# Tuning a minibinder against the glycine cleavage system H protein

The starting design is a 66-residue minibinder that lays two helices against the glycine cleavage system H protein. All structures and binding outcomes here are computed, not measured.

Target sequence: MMTVYFTKDHEWIRLEGDQALVGITDYAQSQLGDVVYVELPEVGKTFAKGDDAAVVESVKAASDVYAPVSGVVVAVNAALEKSPAMINDAPESDGWFWKLTLTEPGELDGLLDEAAYKAFIDTL

Starting binder: SRHFPSAVDFASYLVAELRREIERTRAELGGGAEAPVKRQKKDFRVYLQRELGEFDEEQERLRRAQ

Predicted starting complex, target first:
Amino acid sequence: MMTVYFTKDHEWIRLEGDQALVGITDYAQSQLGDVVYVELPEVGKTFAKGDDAAVVESVKAASDVYAPVSGVVVAVNAALEKSPAMINDAPESDGWFWKLTLTEPGELDGLLDEAAYKAFIDTL
Amino acid sequence: SRHFPSAVDFASYLVAELRREIERTRAELGGGAEAPVKRQKKDFRVYLQRELGEFDEEQERLRRAQ
């Protein structure tokens, strides 16, 4: 069982030991529409929580993807650059953006669990 | 002149052009291409937003002429 947390900016983070995957939620992709372009972070880049880490552009909107926690990028999903529609098709699985090593694990305490995130998006 | 049936097809065409431009820059500059490529991507984001807006305006104009 993999622990998943969410941000109010519609990022998800799924823990895998001291590493984690990051992407955008199903709600986020539904609001963006058809995704046509992404910019992924560079492997080796260090982010602080809240930094601009990636860019998603759809036919109707552009959005920054913020780092949900501080960490070092260890991998990116290069398939997104060739097939941005994966973000629409499988946003919370195959459509992941980057993998990081957490540098501040305590930052997870400020994030939303699934129940809290569902309650949050119901207010929108 | 090129004709695109949807904004997705149009945007995909523009993204493919960007990728070719980046490949060309990397072939020409080798290890010196990182800064020029970063600039190309930054300029492209502004360009894409403008082109999609113009595409939508033209589609609306054509729809009204129906």

On the binder's first helix, Ala7 and Val8 meet the target's loop residue Val59, with Val8 also touching target Asp34. Ala11 rests on target Val36, while Val15 and Leu18 lean on its strand neighbour Tyr37. Arg19 lies against target Glu81 and hydrogen-bonds to its backbone.

On the second helix, Lys41 touches target Glu39, Phe44 meets target Tyr37, Leu48 lies on target Glu57, and Leu52 covers target Val59. Arg45 forms a salt bridge with target Glu39 and rests against the target's Val55 and Glu57.

Every substitution is in the binder. Each variant is built on and compared with the best design so far, called the reference.

## R19Q/R45E

Q: Is the R19Q/R45E variant predicted to bind the target more strongly?

A: No, it is predicted to bind far more weakly, and it has no reliable placement. Glutamine shortens the side chain that reaches target Glu81, while Glu45 puts a negative charge beside the target's Glu39 and Glu57. Repulsion replacing a salt bridge is a plausible cause, though the substitutions are not separated here.

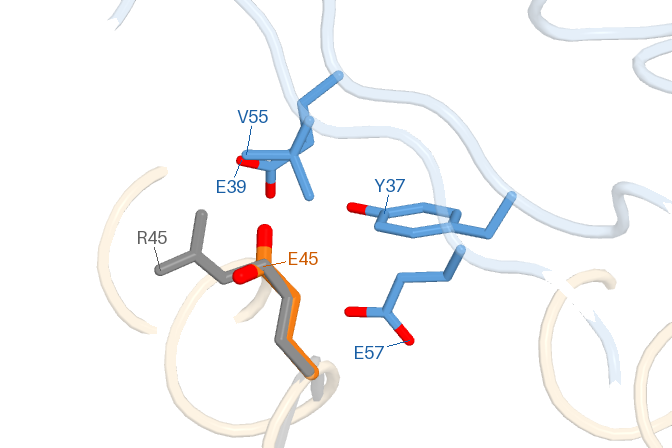
R45E overlaid on the reference pose, with the old side chain gray, the new one orange, and target Tyr37, Glu39, Val55 and Glu57 blue. These views use one predicted model apiece and draw its polar contacts as dashes; the text counts only contacts that most of the models share.

## A7F/R19F/F44V

Q: Does A7F/R19F/F44V make the binder stick better?

A: No, it makes predicted binding much worse. No convincing complex emerges, so the old contacts are the only guide. Phe7 may crowd target Val59, Phe19 has no side-chain hydrogen bond to offer target Glu81, and Val44 presents less surface to target Tyr37.

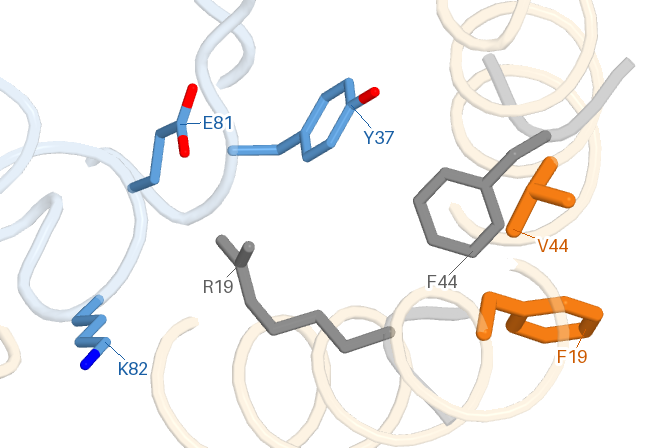
R19F and F44V on the reference pose, with target Tyr37, Glu81 and Lys82.

## A7L/F44I

Q: Would the A7L/F44I variant outcompete the reference?

A: No, it is expected to lose badly, and its docking is uncertain. Both positions stay hydrophobic, which suggests a problem of shape. Leucine may be too large beside target Val59, and branched isoleucine cannot copy a flat ring against target Tyr37.

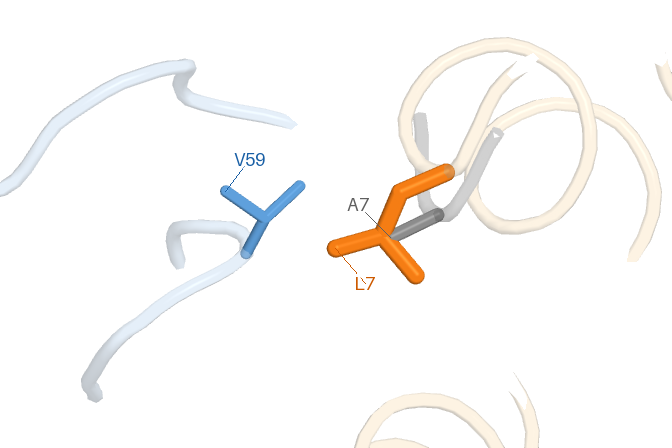
A7L beside target Val59.

## S6N/R19Q/Q49R

Q: What happens to binding in the S6N/R19Q/Q49R variant?

A: Predicted binding goes up sharply, and this becomes the reference. Where Gln49 only grazes the target's Glu57 and Ala62, Arg49 forms a salt bridge with Glu57, hydrogen-bonds to the target backbone at Ser58 and Ala61, and rests on Ala61. Binder Arg45 stops packing against Glu57, though it now pairs with that residue's charge.

Position 6 has no lasting contact before or after, and Gln19 lets go of target Glu81, so Arg49 is the likeliest contributor, although it is not isolated. The presence of R19Q here also points to R45E as the trouble in R19Q/R45E.

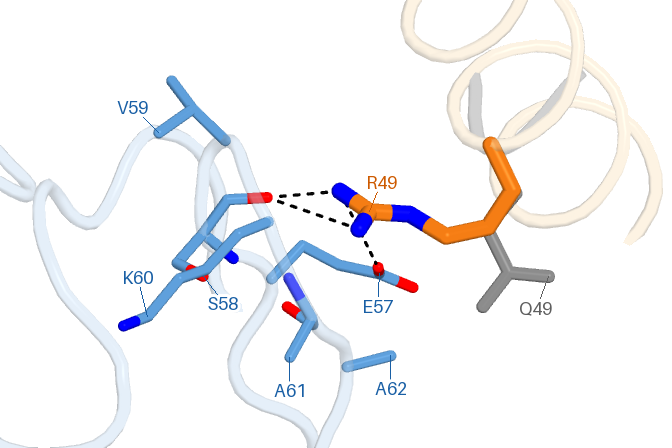
Q49R with the target stretch from Glu57 to Ala62.

## R45N/R49A

Q: Does R45N/R49A raise binding?

A: It doesn't; it lowers predicted binding steeply and leaves no dependable pose. Both reference arginines form salt bridges with target Glu57. Their short, neutral replacements cannot, and alanine also gives up the side-chain hydrogen bonds to the target backbone.

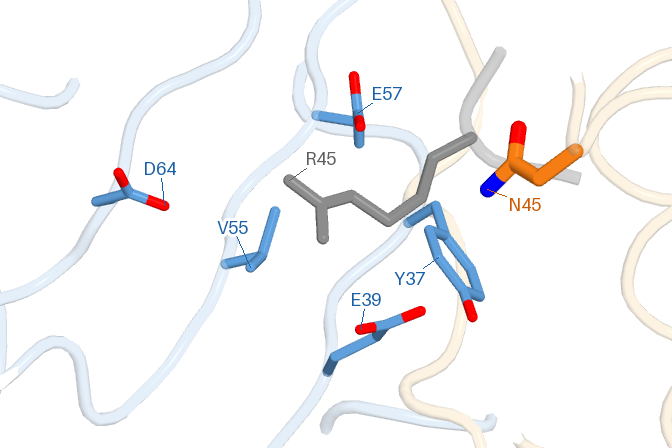
R45N on the reference pose, near target Glu39, Val55 and Glu57.

## L18A/R45A/R49K

Q: Is the L18A/R45A/R49K variant predicted to bind more strongly?

A: No, it appears far weaker in the prediction, with no settled position. The alanines trim side chains that meet the target's Tyr37, Glu39, Val55 and Glu57. Lys49 keeps a positive charge, but its single amino group probably cannot reproduce arginine's spread of hydrogen bonds.

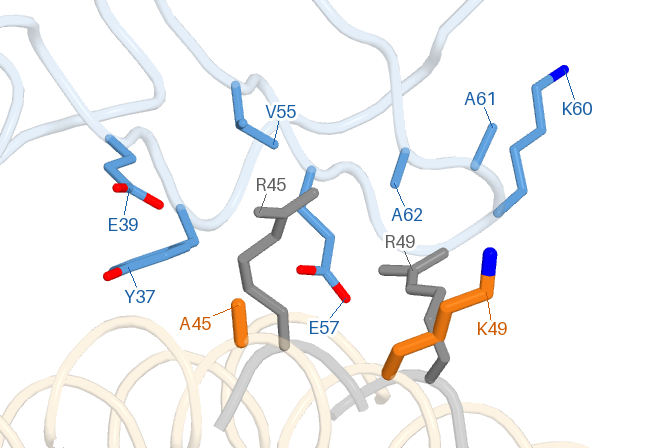
R49K and R45A with target Glu39, Val55, Glu57 and Ala61.

## V8G/A11D/F44D

Q: Does V8G/A11D/F44D give the binder a better grip?

A: No, modelled binding becomes much worse, and the interface is unresolved. The aspartates would press charges against the target's Val36 and Tyr37, where shedding water is likely costly. Gly8 removes the side chain touching target Asp34 and may loosen the helix.

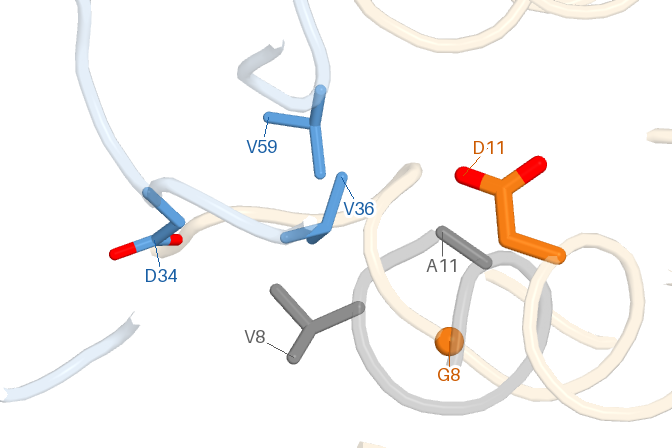
V8G and A11D on the reference pose, with target Asp34, Val36 and Val59.

## L48F/L52G

Q: Would L48F/L52G beat the reference to the target?

A: No, it is predicted to lose by a wide margin, without a trustworthy bound structure. Gly52 has no side chain to cover target Val59. A rigid ring at position 48 may also fit poorly where leucine lies along target Glu57.

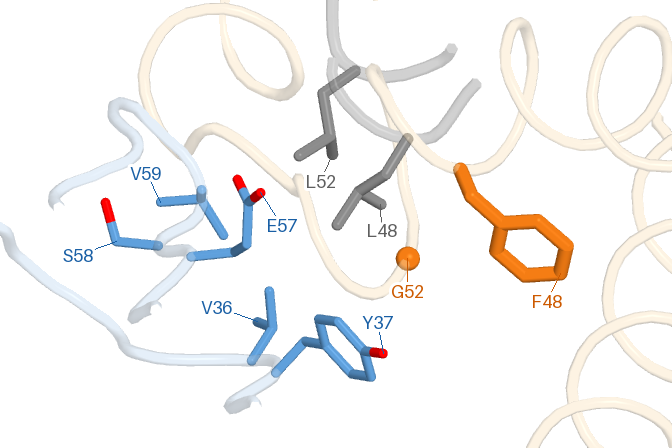
L48F and L52G on the reference pose, near target Tyr37, Glu57 and Val59.

## A11Y/R49F

Q: What happens to binding with A11Y/R49F?

A: It is expected to drop a long way, and no clear docking emerges. Tyrosine probably overfills the space Ala11 occupies against target Val36. Phe49 can supply neither the salt bridge to target Glu57 nor the hydrogen bonds to the nearby backbone.

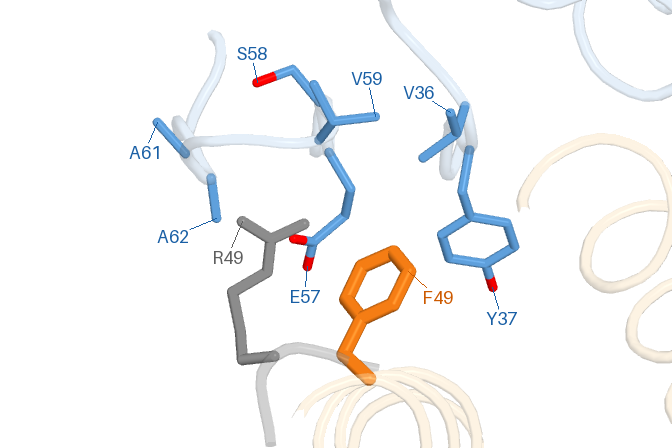
R49F on the reference pose, with target Val36, Glu57, Ser58 and Ala61.

## A7F/R49F

Q: Does A7F/R49F raise binding?

A: It doesn't; computed binding falls heavily, and the pose is doubtful. Arg49's polar contacts are again removed, this time alongside added bulk facing target Val59. Every larger residue tried at position 7 belongs to a losing variant, but always with other substitutions.

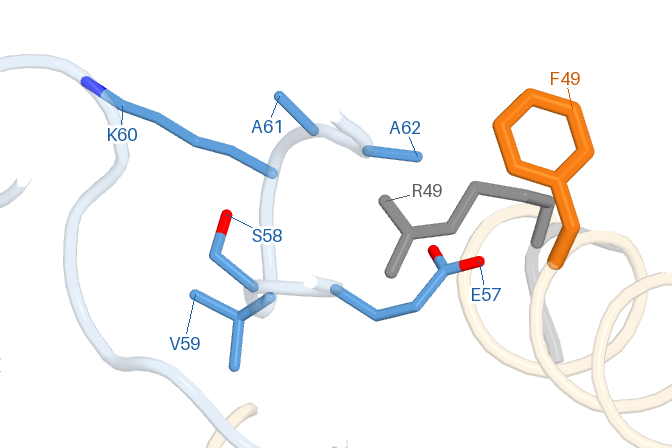
R49F on the reference pose, beside target residues Glu57 through Ala62.

## R45G/L52H

Q: Is the R45G/L52H variant predicted to bind more tightly?

A: No, it is predicted to bind much more weakly and cannot be placed reliably. Glycine removes Arg45's reach to the target's Glu39, Val55 and Glu57, and may destabilize the second helix. Histidine is probably a poorer partner than leucine for the nonpolar target Val59.

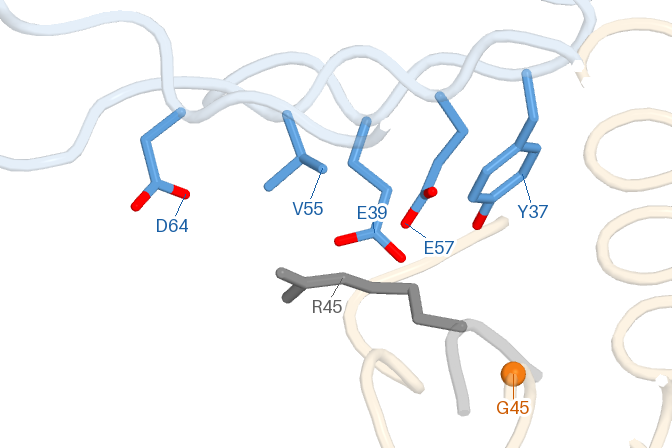
R45G on the reference pose, with target Glu39, Val55 and Glu57.

## V15Y/R49V

Q: Does V15Y/R49V help the binder stick?

A: No, it makes predicted binding far worse, with no well-defined complex. Valine at position 49 lacks both the length and the charge to pair with target Glu57. Tyr15 may meanwhile crowd target Tyr37, which binder Leu18 and Phe44 already touch.

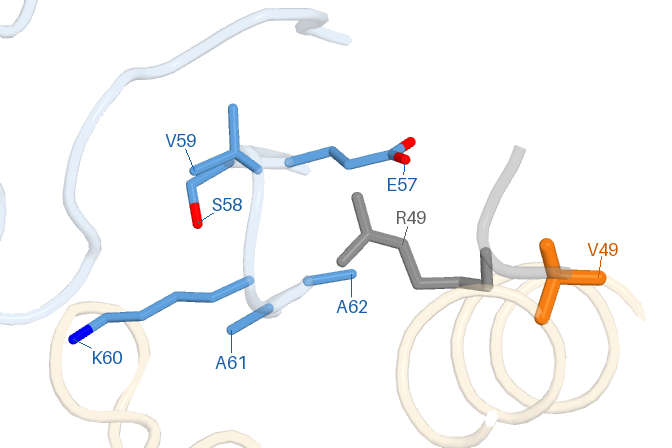
R49V with the target stretch from Glu57 to Ala62.

## L18F/E54A

Q: Would the L18F/E54A variant outcompete the reference?

A: Yes, it is predicted to, and both substitutions carry forward into the new reference. Phe18 meets target Tyr37 just as leucine does, and an aromatic ring may fit that partner better. Position 54 makes no persistent contact either way, but alanine favors helices and removes a negative charge from a binder facing an acidic site. The contacts alone do not show which change matters.

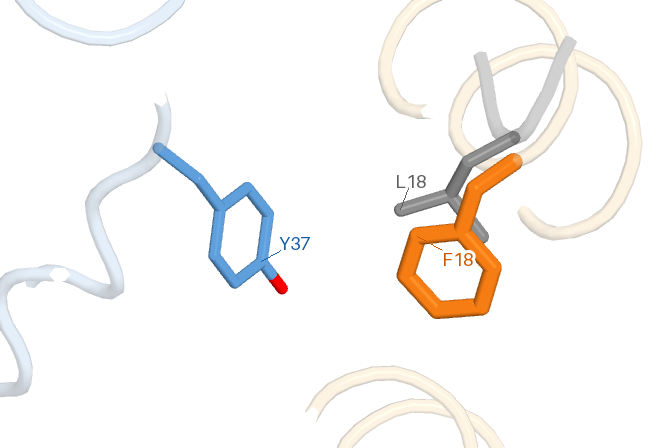
L18F beside target Tyr37.

## F18N/R45K/R49K

Q: What happens to binding in the F18N/R45K/R49K variant?

A: Predicted binding goes far down, and the binder's position becomes uncertain. In this reference, Arg45 pairs with target Glu39 and Arg49 with target Glu57. Lysines preserve the charges but perhaps not the geometry. Asn18 also takes a ring away from target Tyr37, so the lysines cannot be singled out.

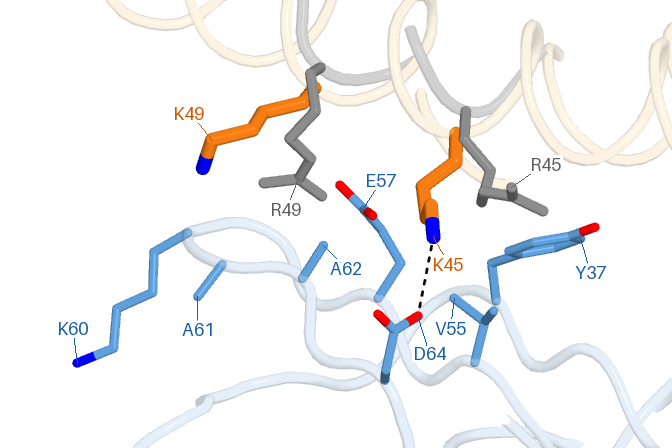
R45K and R49K with target Val55, Glu57, Ala61 and Asp64.

## E34A/D56A

Q: Does E34A/D56A raise binding?

A: It doesn't; predicted binding is about flat, and the reference stays. Neither binder position holds a contact with the target before or after. Removing negative charge away from the interface seems insufficient by itself.

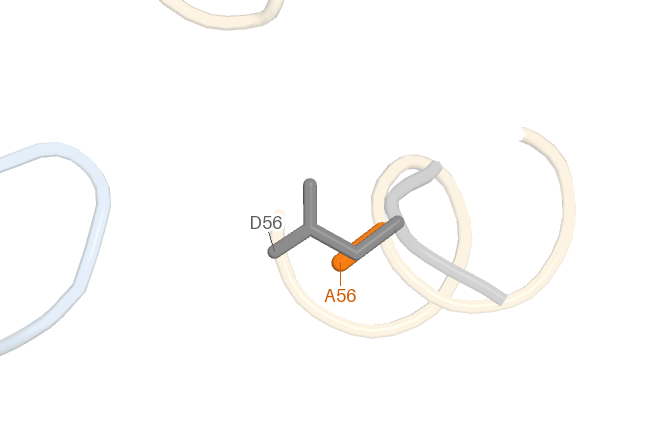
D56A, with no target residue close enough to draw.

## G32S/E34A

Q: Is the G32S/E34A variant predicted to bind more strongly?

A: No, its predicted binding is comparable, so neither substitution is kept. Both lie in the binder's second helix, and neither the old nor the new residues engage the target consistently, which fits the lack of change.

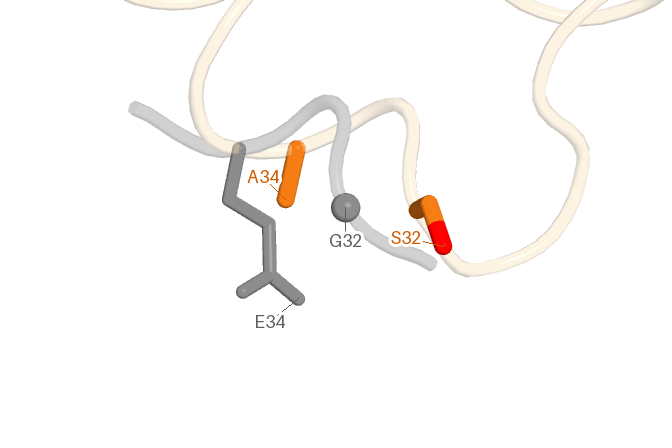
G32S and E34A, with no target residue within drawing range.

## V15F/F44N

Q: Does V15F/F44N make the binder hold on better?

A: No, modelled binding is much worse, with no credible pose. Both reference residues touch target Tyr37. Phe15 may be too bulky for valine's place, while polar Asn44 gives up an aromatic contact. A ring added at one position apparently does not replace a ring lost at the other.

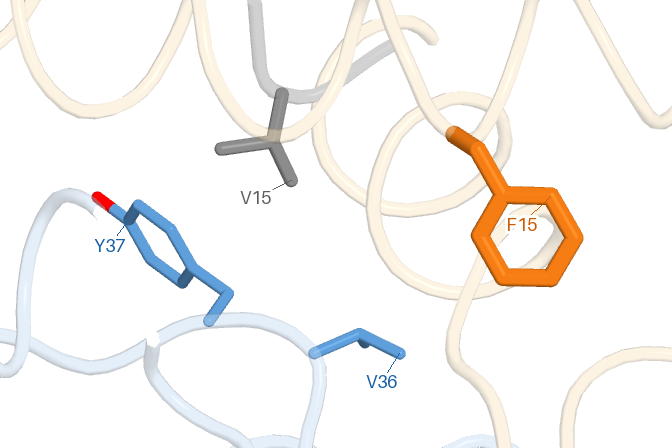
V15F on the reference pose, with target Val36 and Tyr37.

## K41H/R49E/L52V

Q: Would K41H/R49E/L52V win against the reference?

A: No, it is expected to lose heavily, and its placement is unclear. Glu49 would face target Glu57 with a like charge, probably turning attraction into repulsion. His41 is less positive than lysine beside target Glu39, and Val52 has less reach toward target Val59.

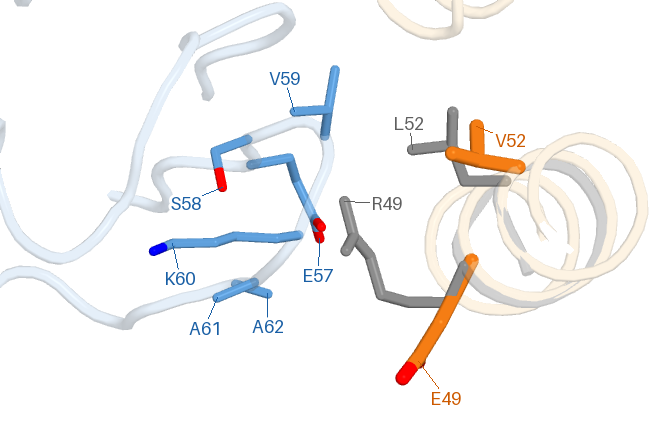
R49E and L52V on the reference pose, with target residues Glu57 through Ala62.

## V8A/A11L/F18Y

Q: What happens to binding with V8A/A11L/F18Y?

A: It is predicted to fall sharply, leaving no firm picture of the complex. Ala8 offers less surface to the target's Asp34 and Val59, Leu11 may push the helix off target Val36, and Tyr18 adds a hydroxyl near target Tyr37. Any of these could contribute.

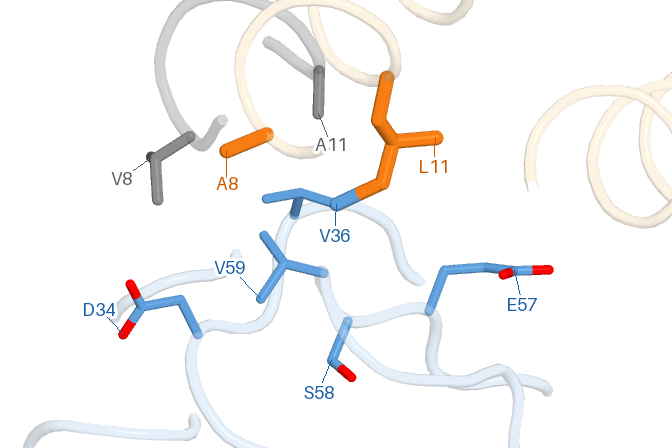
V8A and A11L with target Asp34, Val36 and Val59.

## The resulting design: S6N/L18F/R19Q/Q49R/E54A

The best design overall combines S6N/R19Q/Q49R with L18F/E54A. It is predicted to bind far better than the start, and its interface is modelled with confidence.

Final binder: SRHFPNAVDFASYLVAEFQREIERTRAELGGGAEAPVKRQKKDFRVYLRRELGAFDEEQERLRRAQ

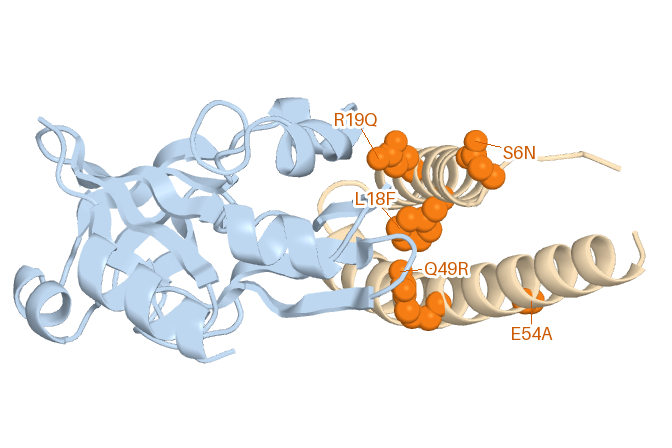
The whole final complex, with the target pale blue, the binder pale orange, and side chains that differ from the start as orange spheres.

## What this target wants from a binder

The predictions favor arginines at binder positions 45 and 49, facing the target's acidic strand residues. Arg45 lies on target Val55 and pairs with target Glu39 or Glu57, depending on the design. Arg49 combines a salt bridge to target Glu57 with a hydrogen bond to the backbone of target Ser58. Binder Lys41 and Leu48 add packing against the same two glutamates.

They also favor a closely fitted hydrophobic face. Binder Val15, Phe18 and Phe44 gather around target Tyr37, while binder Ala7, Val8 and Leu52 cover target Val59. Small side chains appear to suit position 7 and also position 11, which faces target Val36.

The predictions disfavor acidic or neutral replacements for the two arginines, extra bulk at positions 7, 11 and 15, and smaller or polar residues at 18, 44 and 52. Even variants with lysine in place of those arginines fare poorly, while the variants confined to noncontacting positions change little. Because every variant carries several substitutions, these preferences are inferences, but together they point to arginines reaching the target's glutamates beside nonpolar side chains sized to fit its tyrosine and valines.